Nanobody substitutions against a methyltransferase domain-containing protein

The target was a methyltransferase domain-containing protein, and the sequence used may represent only one domain of it.

Target sequence: MVQGTDAAIGSAYDARAAEYVELAGAIEQMDARDAAVIAAWRDATPGRLLDAGCGPGHWTEFLGTGGREARGVDLSAEFIATARTRHPDVPFDLGTFRDLPLDGGSVGGILAWYSLIHTPPADLPEILAEFRRVLAPGGSILIGFFDGEPREPFSHAVAPAYFWSGDALAGLLTDAGFTVVSSETRGREQGEISARPHGSLVARKR

Starting nanobody: DVQLQASGGGSVQAGGSLRLSCVASQNVFSSGQVGWYRQVPGSQRERVALIEDDDINYAGSVEGRFTISRDNAKNSIYLQMNNLKPEDSAVYYCRALLWKQYWGQGTQVTVSS

This is the structural model for those sequences.
């Protein structure tokens, strides 16, 4: 069952989808440092790759470079429609992180790039458990997030969101059965889409 | 590995009908994107009919004449082609898009005037 928060977030993104796609819907609009991090992770991660919270699909297509098996999932119907139009050879599903339409152990890696920011902190363990279920043994996850005071809410342009830190996420990931491999942060430069500091974290299924 | 086997092509006079079949070696048609494409020599493959979620989409040139269907118990999709025209002559390919693209080997349809 889709929770009321998921439905509200999906509706908020559906209402703003065209605007969001124009502003942030292509690889060329993304920071080169983020592309480098995701590329390095993709290249080091064997097996199938899931883009969890794929939006208009640009990272899903990026993960599929060189014939890699990759697919995206997003709870916004408008984003999925856009993704399929823009990337007709890349597979996308409408779905929720609380119950992925995937068999246990079937995925080598999950990219969750700014896609957990709207999840209430109390619900994140449920999502991490579902991510762990679908990951193969030793499977990897890469998370991108807004670096700040963990669990602190803020008014995001689309819907309420939350800050995290590498340490706080590492705690949740460890409790969920992951081992954190790396964690990085950076401040923002003038001209970037967001003024809020960035963090990224890689973990592996224990 | 997934193998898609297309069949049912042949020669027919304008106004005639054909039914194409595509059988998969594994269940790849029950989810994701599935459909039929066609190609004439010298051109790119073009979409003919697509099932995506519960929605069915047809190219404008075949709408009303062609019907795509799916039988998940047989791991199969079909294309019923009615009122065929010479411009429908092409190699027809089935396709599944799950974790990547899977293509059938193609089946030739030739419509004579």
């Amino acid at each position: 069952m889709v929770q009321g928060t998921d439905a509200a977030i999906g509706s908020a993104y559906d209402a703003r989808a065209a605007e969001y796609v124009e502003l942030a819907g292509a690889i060329e609009q993304m920071d080169a440092r983020d592309a480098a991090v995701i590329a390095a992770w993709r290249d080091a991660t064997p097996g199938r790759l899931l883009d969890a919270g794929c939006g208009p699909g640009h990272w899903t297509e990026f993960l599929g470079t060189g014939g890699r098996e990759a697919r995206g999932v997003d709870l916004s119907a408008e984003f999925i429609a856009t993704a399929r139009t823009r990337h007709p050879d890349v597979p996308f599903d409408l779905g929720t992180f609380r119950d992925l339409p995937l068999d246990g152990g079937s995925v080598g890696g999950i990219l969750a790039w700014y896609s957990l920011i709207h999840t209430p902190p109390a619900d994140l363990p449920e999502i991490l458990a579902e991510f762990r279920r679908v990951l193969a043994p030793g499977g990897s996850i890469l998370i991108g997030f807004f670096d700040g005071e963990p669990r602190e809410p803020f008014s995001h342009a689309v819907a309420p969101a939350y800050f995290w830190s590498g340490d706080a996420l590492a705690g949740l990931l460890t409790d969920a059965g992951f081992t954190v491999v790396s964690s990085e942060t950076r401040g923002r430069e003038q001209g970037e889409i967001s003024a809020r500091p960035h963090g990224s974290l890689v973990a592996r299924k224990r | 590995d997934v193998q898609l086997q297309a069949s049912g092509g042949g020669s027919v006079q304008a106004g005639g009908s054909l039914r194409l079949s595509c059988v998969a070696s594994q269940n790849v048609f029950s989810s994701g994107q599935v459909g039929w494409y066609r190609q004439v020599p010298g051109s790119q493959r073009e979409r003919v009919a697509l099932i995506e979620d519960d929605d069915i989409n047809y190219a404008g040139s075949v709408e009303g004449r062609f019907t795509i269907s799916r039988d998940n118990a047989k791991n199969s999709i079909y294309l019923q082609m009615n009122n065929l025209k010479p411009e429908d002559s092409a190699v027809y390919y089935c396709r599944a898009l799950l974790w990547k693209q899977y293509w059938g080997q193609g089946t030739q349809v030739t419509v004579s005037s």

The site lay mostly on loops and strands of the target. It combined charged residues (Arg48, Glu69, Arg71, Asp89 and, on a helix, Arg84) with nonpolar ones (Ala70, Pro88, Val90, Pro91, Leu102 and Val107). Numbering runs sequentially along each chain and follows no antibody scheme.

In the starting nanobody, Glu52 and Asp53 of CDR2 formed salt bridges with target Arg84. CDR3 met the rest of the site through Arg95, Leu97, Trp99, Lys100 and Gln101. All structures and binding effects were computed, and none was measured. Each mutant was made from the best design so far, called the incumbent, and compared with it.

Note on Gln101 to Pro: predicted binding went up sharply. This CDR3 position rested against target Asp89 before and after, while the backbone hydrogen bond between binder Trp99 and target Ala70 disappeared. The contacts therefore did not explain the gain. Proline restricts the backbone and may have held the loop in a favorable shape. This mutant became the incumbent.

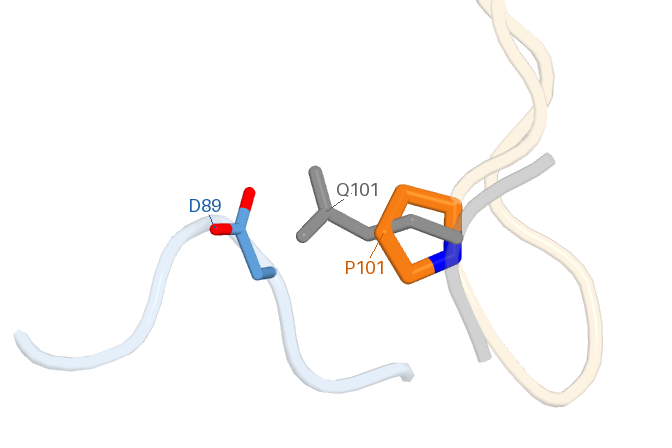
Gln101 to Pro beside target Asp89, with the old side chain in gray, the new one in orange and the target in blue. Throughout, dashed lines are the polar contacts of just the one model drawn; the text goes by what most predictions agree on, which may be fewer bonds.

Following Leu97 to Asn, the complex was predicted to be far less stable. The CDR3 leucine had lain across target Asp89, Val90 and Pro91, whereas asparagine kept only Pro91. A polar amide was probably a poor match for this largely nonpolar patch. Binder Trp99 regained its backbone bond to target Ala70, and binder Tyr102 gained a hydrogen bond to target Glu69, but these did not offset the loss.

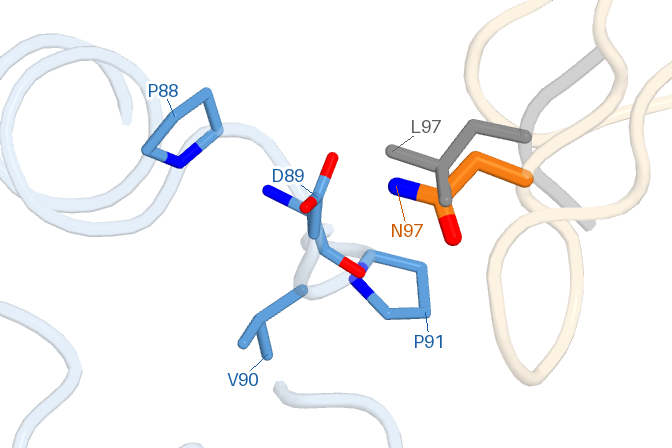
Leu97 to Asn, with target Pro88, Asp89, Val90 and Pro91.

Consider Arg95 to Leu, which greatly worsened modelled binding. In CDR3, the arginine had made a salt bridge with target Asp89 and a hydrogen bond to the backbone of target Pro88. A leucine side chain can supply neither, which may be why the mutant could not be placed reliably on the target.

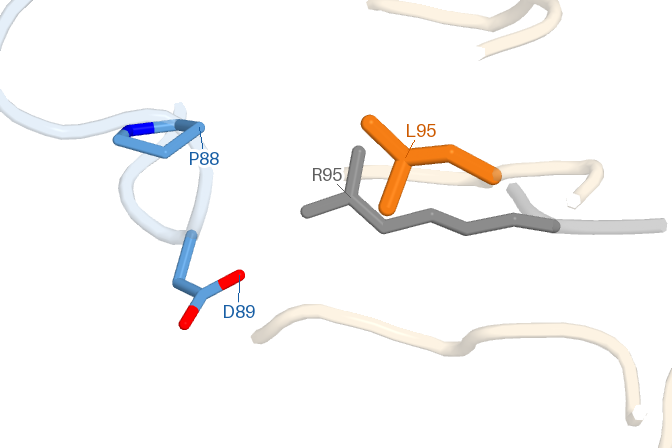
Arg95 to Leu, with target Pro88 and Asp89.

Note on Leu97 to Tyr: computed binding fell steeply. No dependable binding arrangement emerged, so the new contacts were unknown. The aromatic ring may have been too bulky or rigid for the space that leucine had filled against target Asp89, Val90 and Pro91.

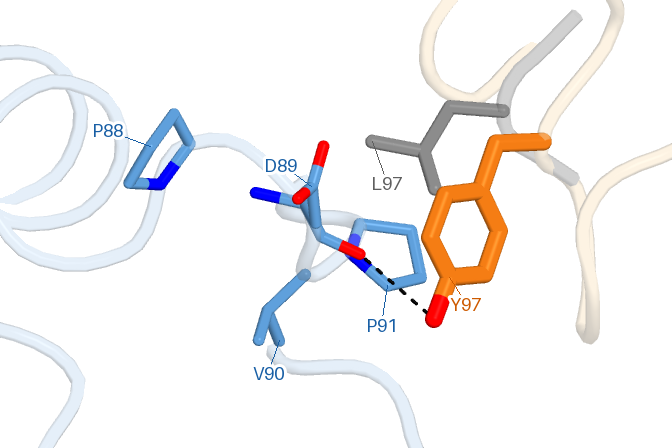
Leu97 to Tyr beside the target stretch from Pro88 to Pro91.

Following Pro101 to Phe, the modelled complex was much less stable. Proline had sat against target Asp89, but with phenylalanine the nanobody's position became uncertain. Either the added bulk or the loss of proline's backbone constraint could have been responsible.

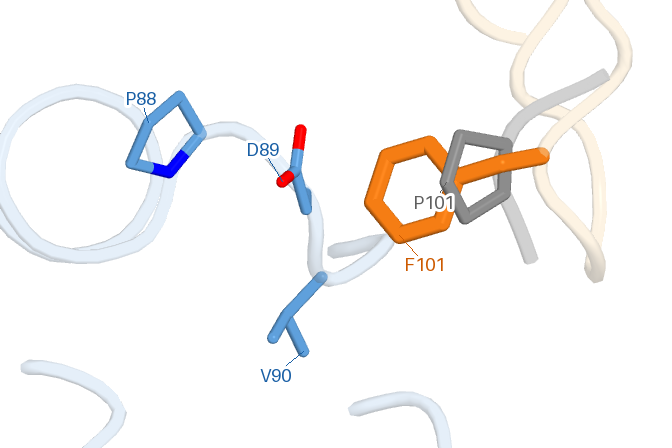
Pro101 to Phe, laid onto the earlier design's pose, with target Pro88, Asp89 and Val90.

Consider Pro101 to Ser, which was predicted to weaken binding severely. The proline contact with target Asp89 again gave way to an unresolved interface. Since a small polar residue fared poorly too, bulk alone seemed an unlikely explanation, and the proline ring itself appeared to matter.

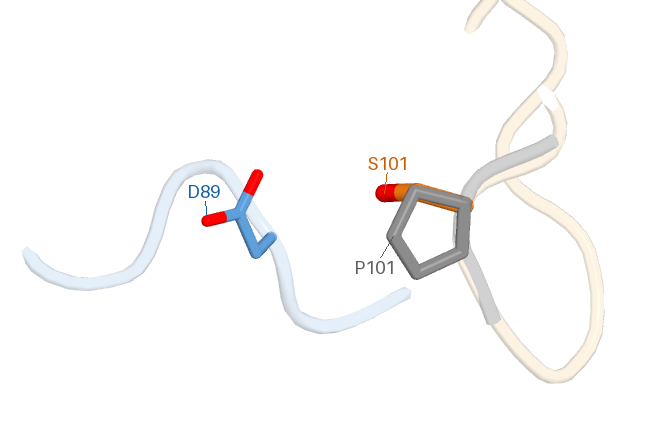
Pro101 to Ser, with target Asp89.

Note on Arg95 to His: expected binding dropped a long way, and no trustworthy complex was obtained. Histidine is shorter than arginine and mostly uncharged at neutral pH. It probably could not reproduce the links to target Asp89 and the Pro88 backbone.

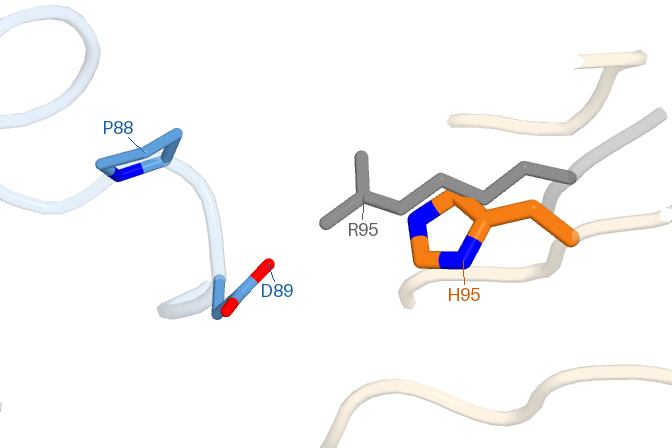
Arg95 to His, with target Pro88 and Asp89.

Following Arg95 to Thr, the complex was computed to be far less stable, and its geometry was left in doubt. Threonine can donate a hydrogen bond, but it lacks the reach and charge with which arginine had engaged target Pro88 and Asp89. Polarity alone appeared insufficient.

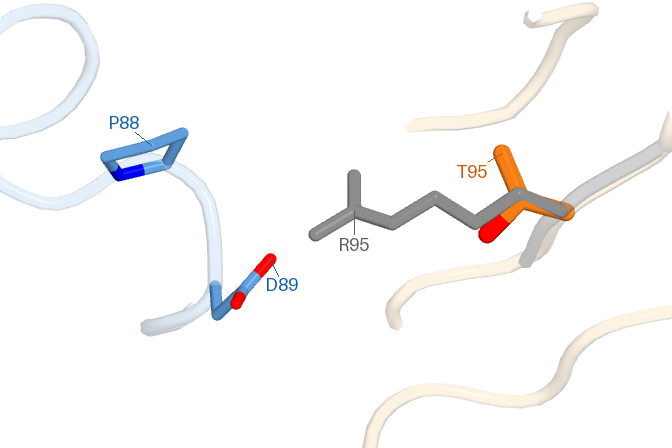
Arg95 to Thr, superimposed on the earlier design's pose, with target Pro88 and Asp89.

Consider Gln33 to Tyr, which made predicted binding much worse. The CDR1 glutamine had only grazed target Pro88. Tyrosine leaned on target Arg84 and hydrogen-bonded both to that residue and to the backbone of target Phe92. These contacts did not account for the decline, and they showed that a fuller interface need not rank better.

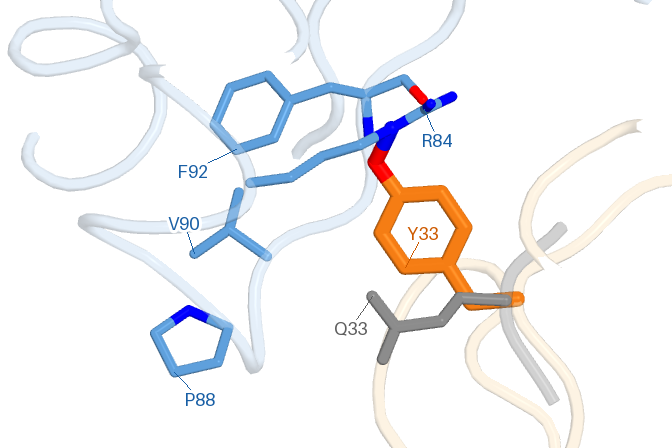
Gln33 to Tyr among target Arg84, Pro88, Val90 and Phe92.

Note on Asp53 to Arg: modelled binding stayed about level. This CDR2 position exchanged a salt bridge with target Arg84 for one with target Asp93. The charge reversal was probably tolerated because the target offered a partner for either sign. The substitution was not kept, and the incumbent still carried only Gln101 to Pro.

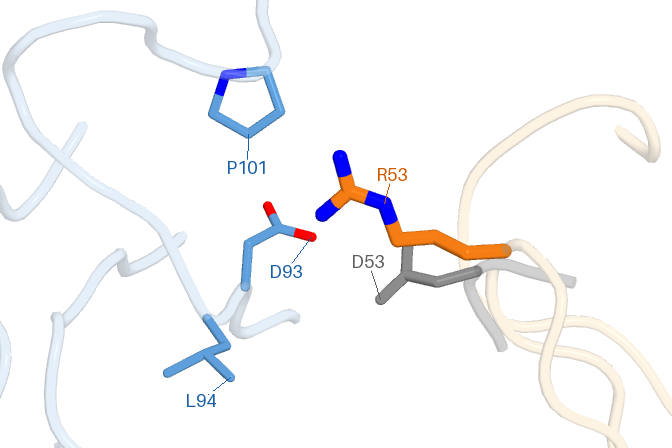
Asp53 to Arg, with the old binder laid onto the new pose, near the target's Asp93, Leu94 and Pro101.

Following Pro101 to Tyr in the binder, the predicted stability of the complex fell sharply. Nothing definite could be said about what replaced the contact with target Asp89. The result matched those for phenylalanine and serine, again suggesting that proline helped shape CDR3.

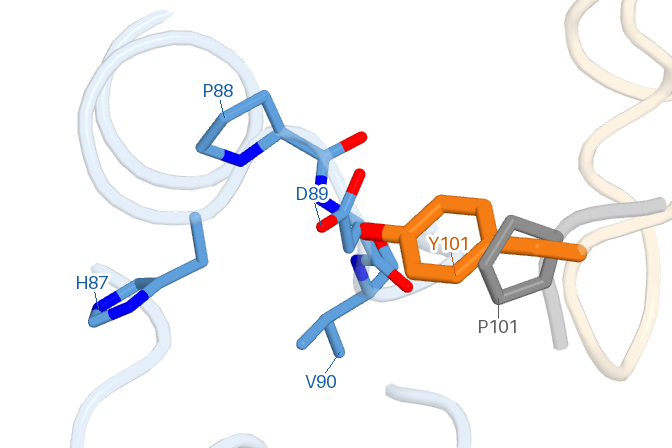
Pro101 to Tyr, laid onto the earlier design's pose, with target His87, Pro88, Asp89 and Val90.

Consider Trp99 to Tyr, which cut computed binding heavily. This CDR3 tryptophan had nestled among target Arg48, Glu69, Ala70, Arg71, Leu102 and Val107, while the mutant had no convincing placement. The smaller ring probably could not cover the nonpolar side chains and the aliphatic stems of the charged ones as the indole had.

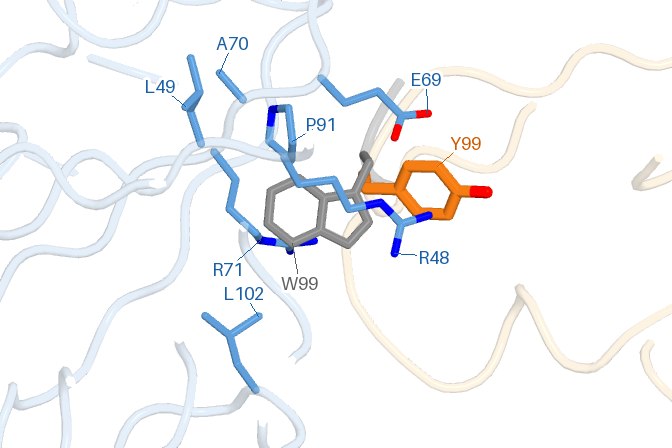
Trp99 to Tyr, overlaid on the earlier design's pose, with target residues including Arg48, Glu69, Ala70, Arg71 and Leu102.

Note on Leu98 to Tyr: predicted binding went up. The CDR3 leucine had brushed target Arg71 and Pro91, and tyrosine made similarly faint contact with target Arg48, Glu69 and Arg71. The clearer changes were in its neighbors. Binder Trp99 recovered its backbone hydrogen bond with target Ala70, while target Glu69 gained packing from binder Lys100 and a hydrogen bond from binder Tyr102. Tyrosine may thus have helped indirectly, by seating the loop better. This mutant, carrying Tyr98 and Pro101, became the incumbent.

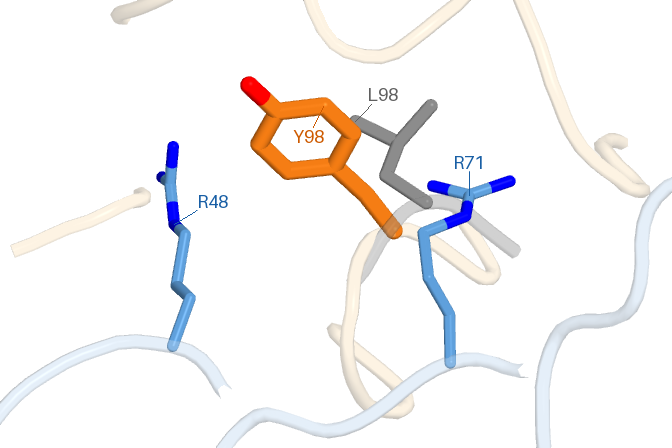
Leu98 to Tyr, with target Arg48 and Arg71.

Following Arg95 to His, now made in the new incumbent, the modelled complex was less stable. Histidine held no consistent contact with the target, so the bonds from this position to target Pro88 and Asp89 were lost. The penalty was milder than before, perhaps because the Tyr98 design had more support elsewhere, but arginine stayed.

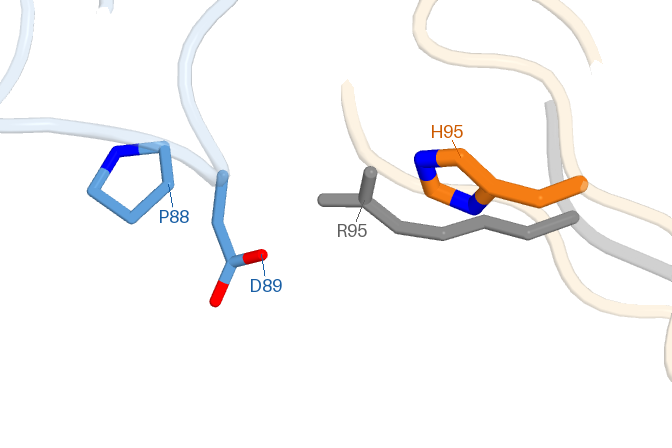
Arg95 to His beside target Pro88 and Asp89.

Consider Leu97 to Met, which lowered expected binding. Methionine covered target Asp89, Val90 and Pro91 as leucine had. Elsewhere, binder Gln33 came against target Arg84, and binder Lys100 lost its packing with target Glu69. The local contacts gave no clear reason for the decline, although branched leucine may have fitted more snugly than flexible methionine.

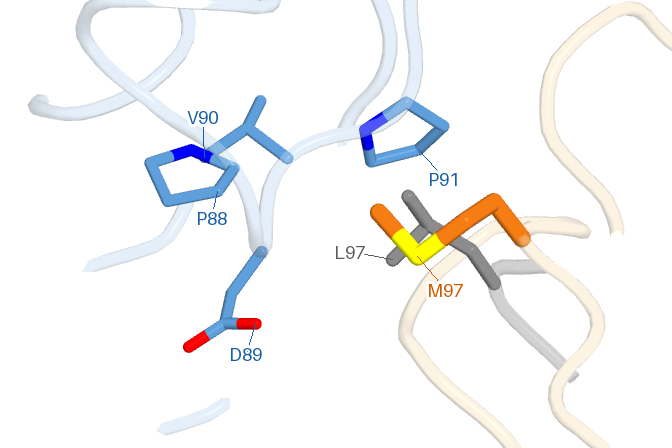
Leu97 to Met, with target Pro88, Asp89, Val90 and Pro91.

Note on Trp99 to Tyr, repeated with Tyr98 present: computed binding went far down. Tryptophan had provided its broad packing together with the backbone bond to target Ala70, and without it no credible arrangement was found. The improved incumbent apparently still depended on the larger ring.

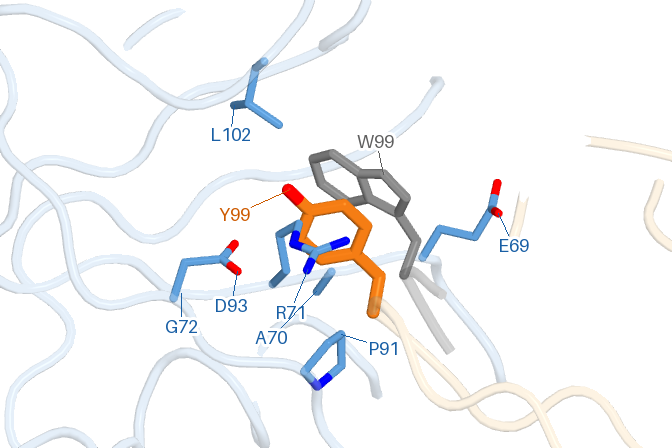
Trp99 to Tyr, laid onto the earlier design's pose, with target residues including Glu69, Ala70, Arg71, Pro91 and Leu102.

Following Gly32 to Asn, the complex was predicted to be more stable. The CDR1 glycine had scarcely reached target Arg71, whereas asparagine formed a hydrogen bond with it. An amide oxygen is a good acceptor for arginine, and this added link plausibly explained the gain. The substitution was kept.

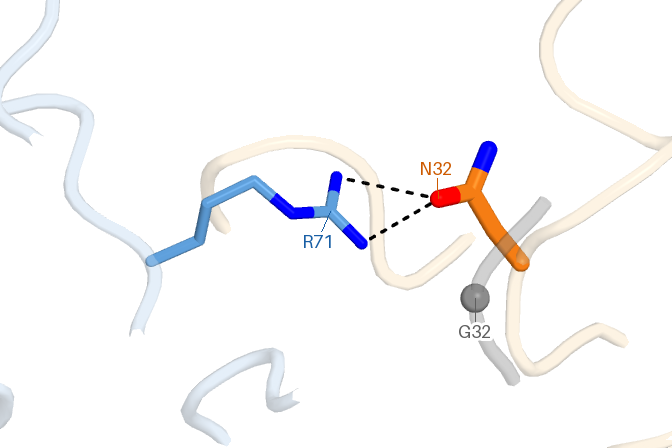
Gly32 to Asn, with target Arg71.

The best design overall combined Gly32 to Asn, Leu98 to Tyr and Gln101 to Pro. It was predicted to bind far better than the starting nanobody, and its interface was modelled with confidence. In that complex, binder Tyr98 rested on target Arg48, and binder Lys100 also hydrogen-bonded to the backbone of target Gly67.

Final nanobody: DVQLQASGGGSVQAGGSLRLSCVASQNVFSSNQVGWYRQVPGSQRERVALIEDDDINYAGSVEGRFTISRDNAKNSIYLQMNNLKPEDSAVYYCRALYWKPYWGQGTQVTVSS

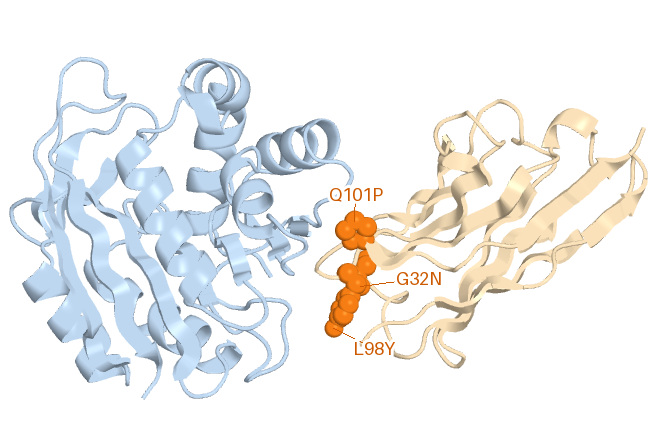
The whole final complex, with the target in pale blue, the binder in pale orange and the side chains that differ from the start as orange spheres.

The predictions favored a binder whose CDR3 carried most of the interface. Position 95 needed arginine's length and positive charge for target Asp89 and the Pro88 backbone. Position 97 did best with branched, nonpolar leucine against target Val90 and Pro91, and position 99 with tryptophan's broad ring among target Arg48, Arg71, Leu102 and Val107. Proline at 101 and tyrosine at 98 were preferred, possibly for their effects on the loop's shape and seating. Outside CDR3, the predictions favored a hydrogen-bonding asparagine at 32 facing target Arg71. Binder Glu52, which was never varied, paired with target Arg84, while position 53 accepted either aspartate or arginine.

The substitutions to avoid, on these predictions, were shorter or neutral side chains at binder position 95, asparagine, tyrosine or even methionine at 97, a smaller ring at 99, replacement of the proline at 101, and tyrosine at 33 despite the contacts it added.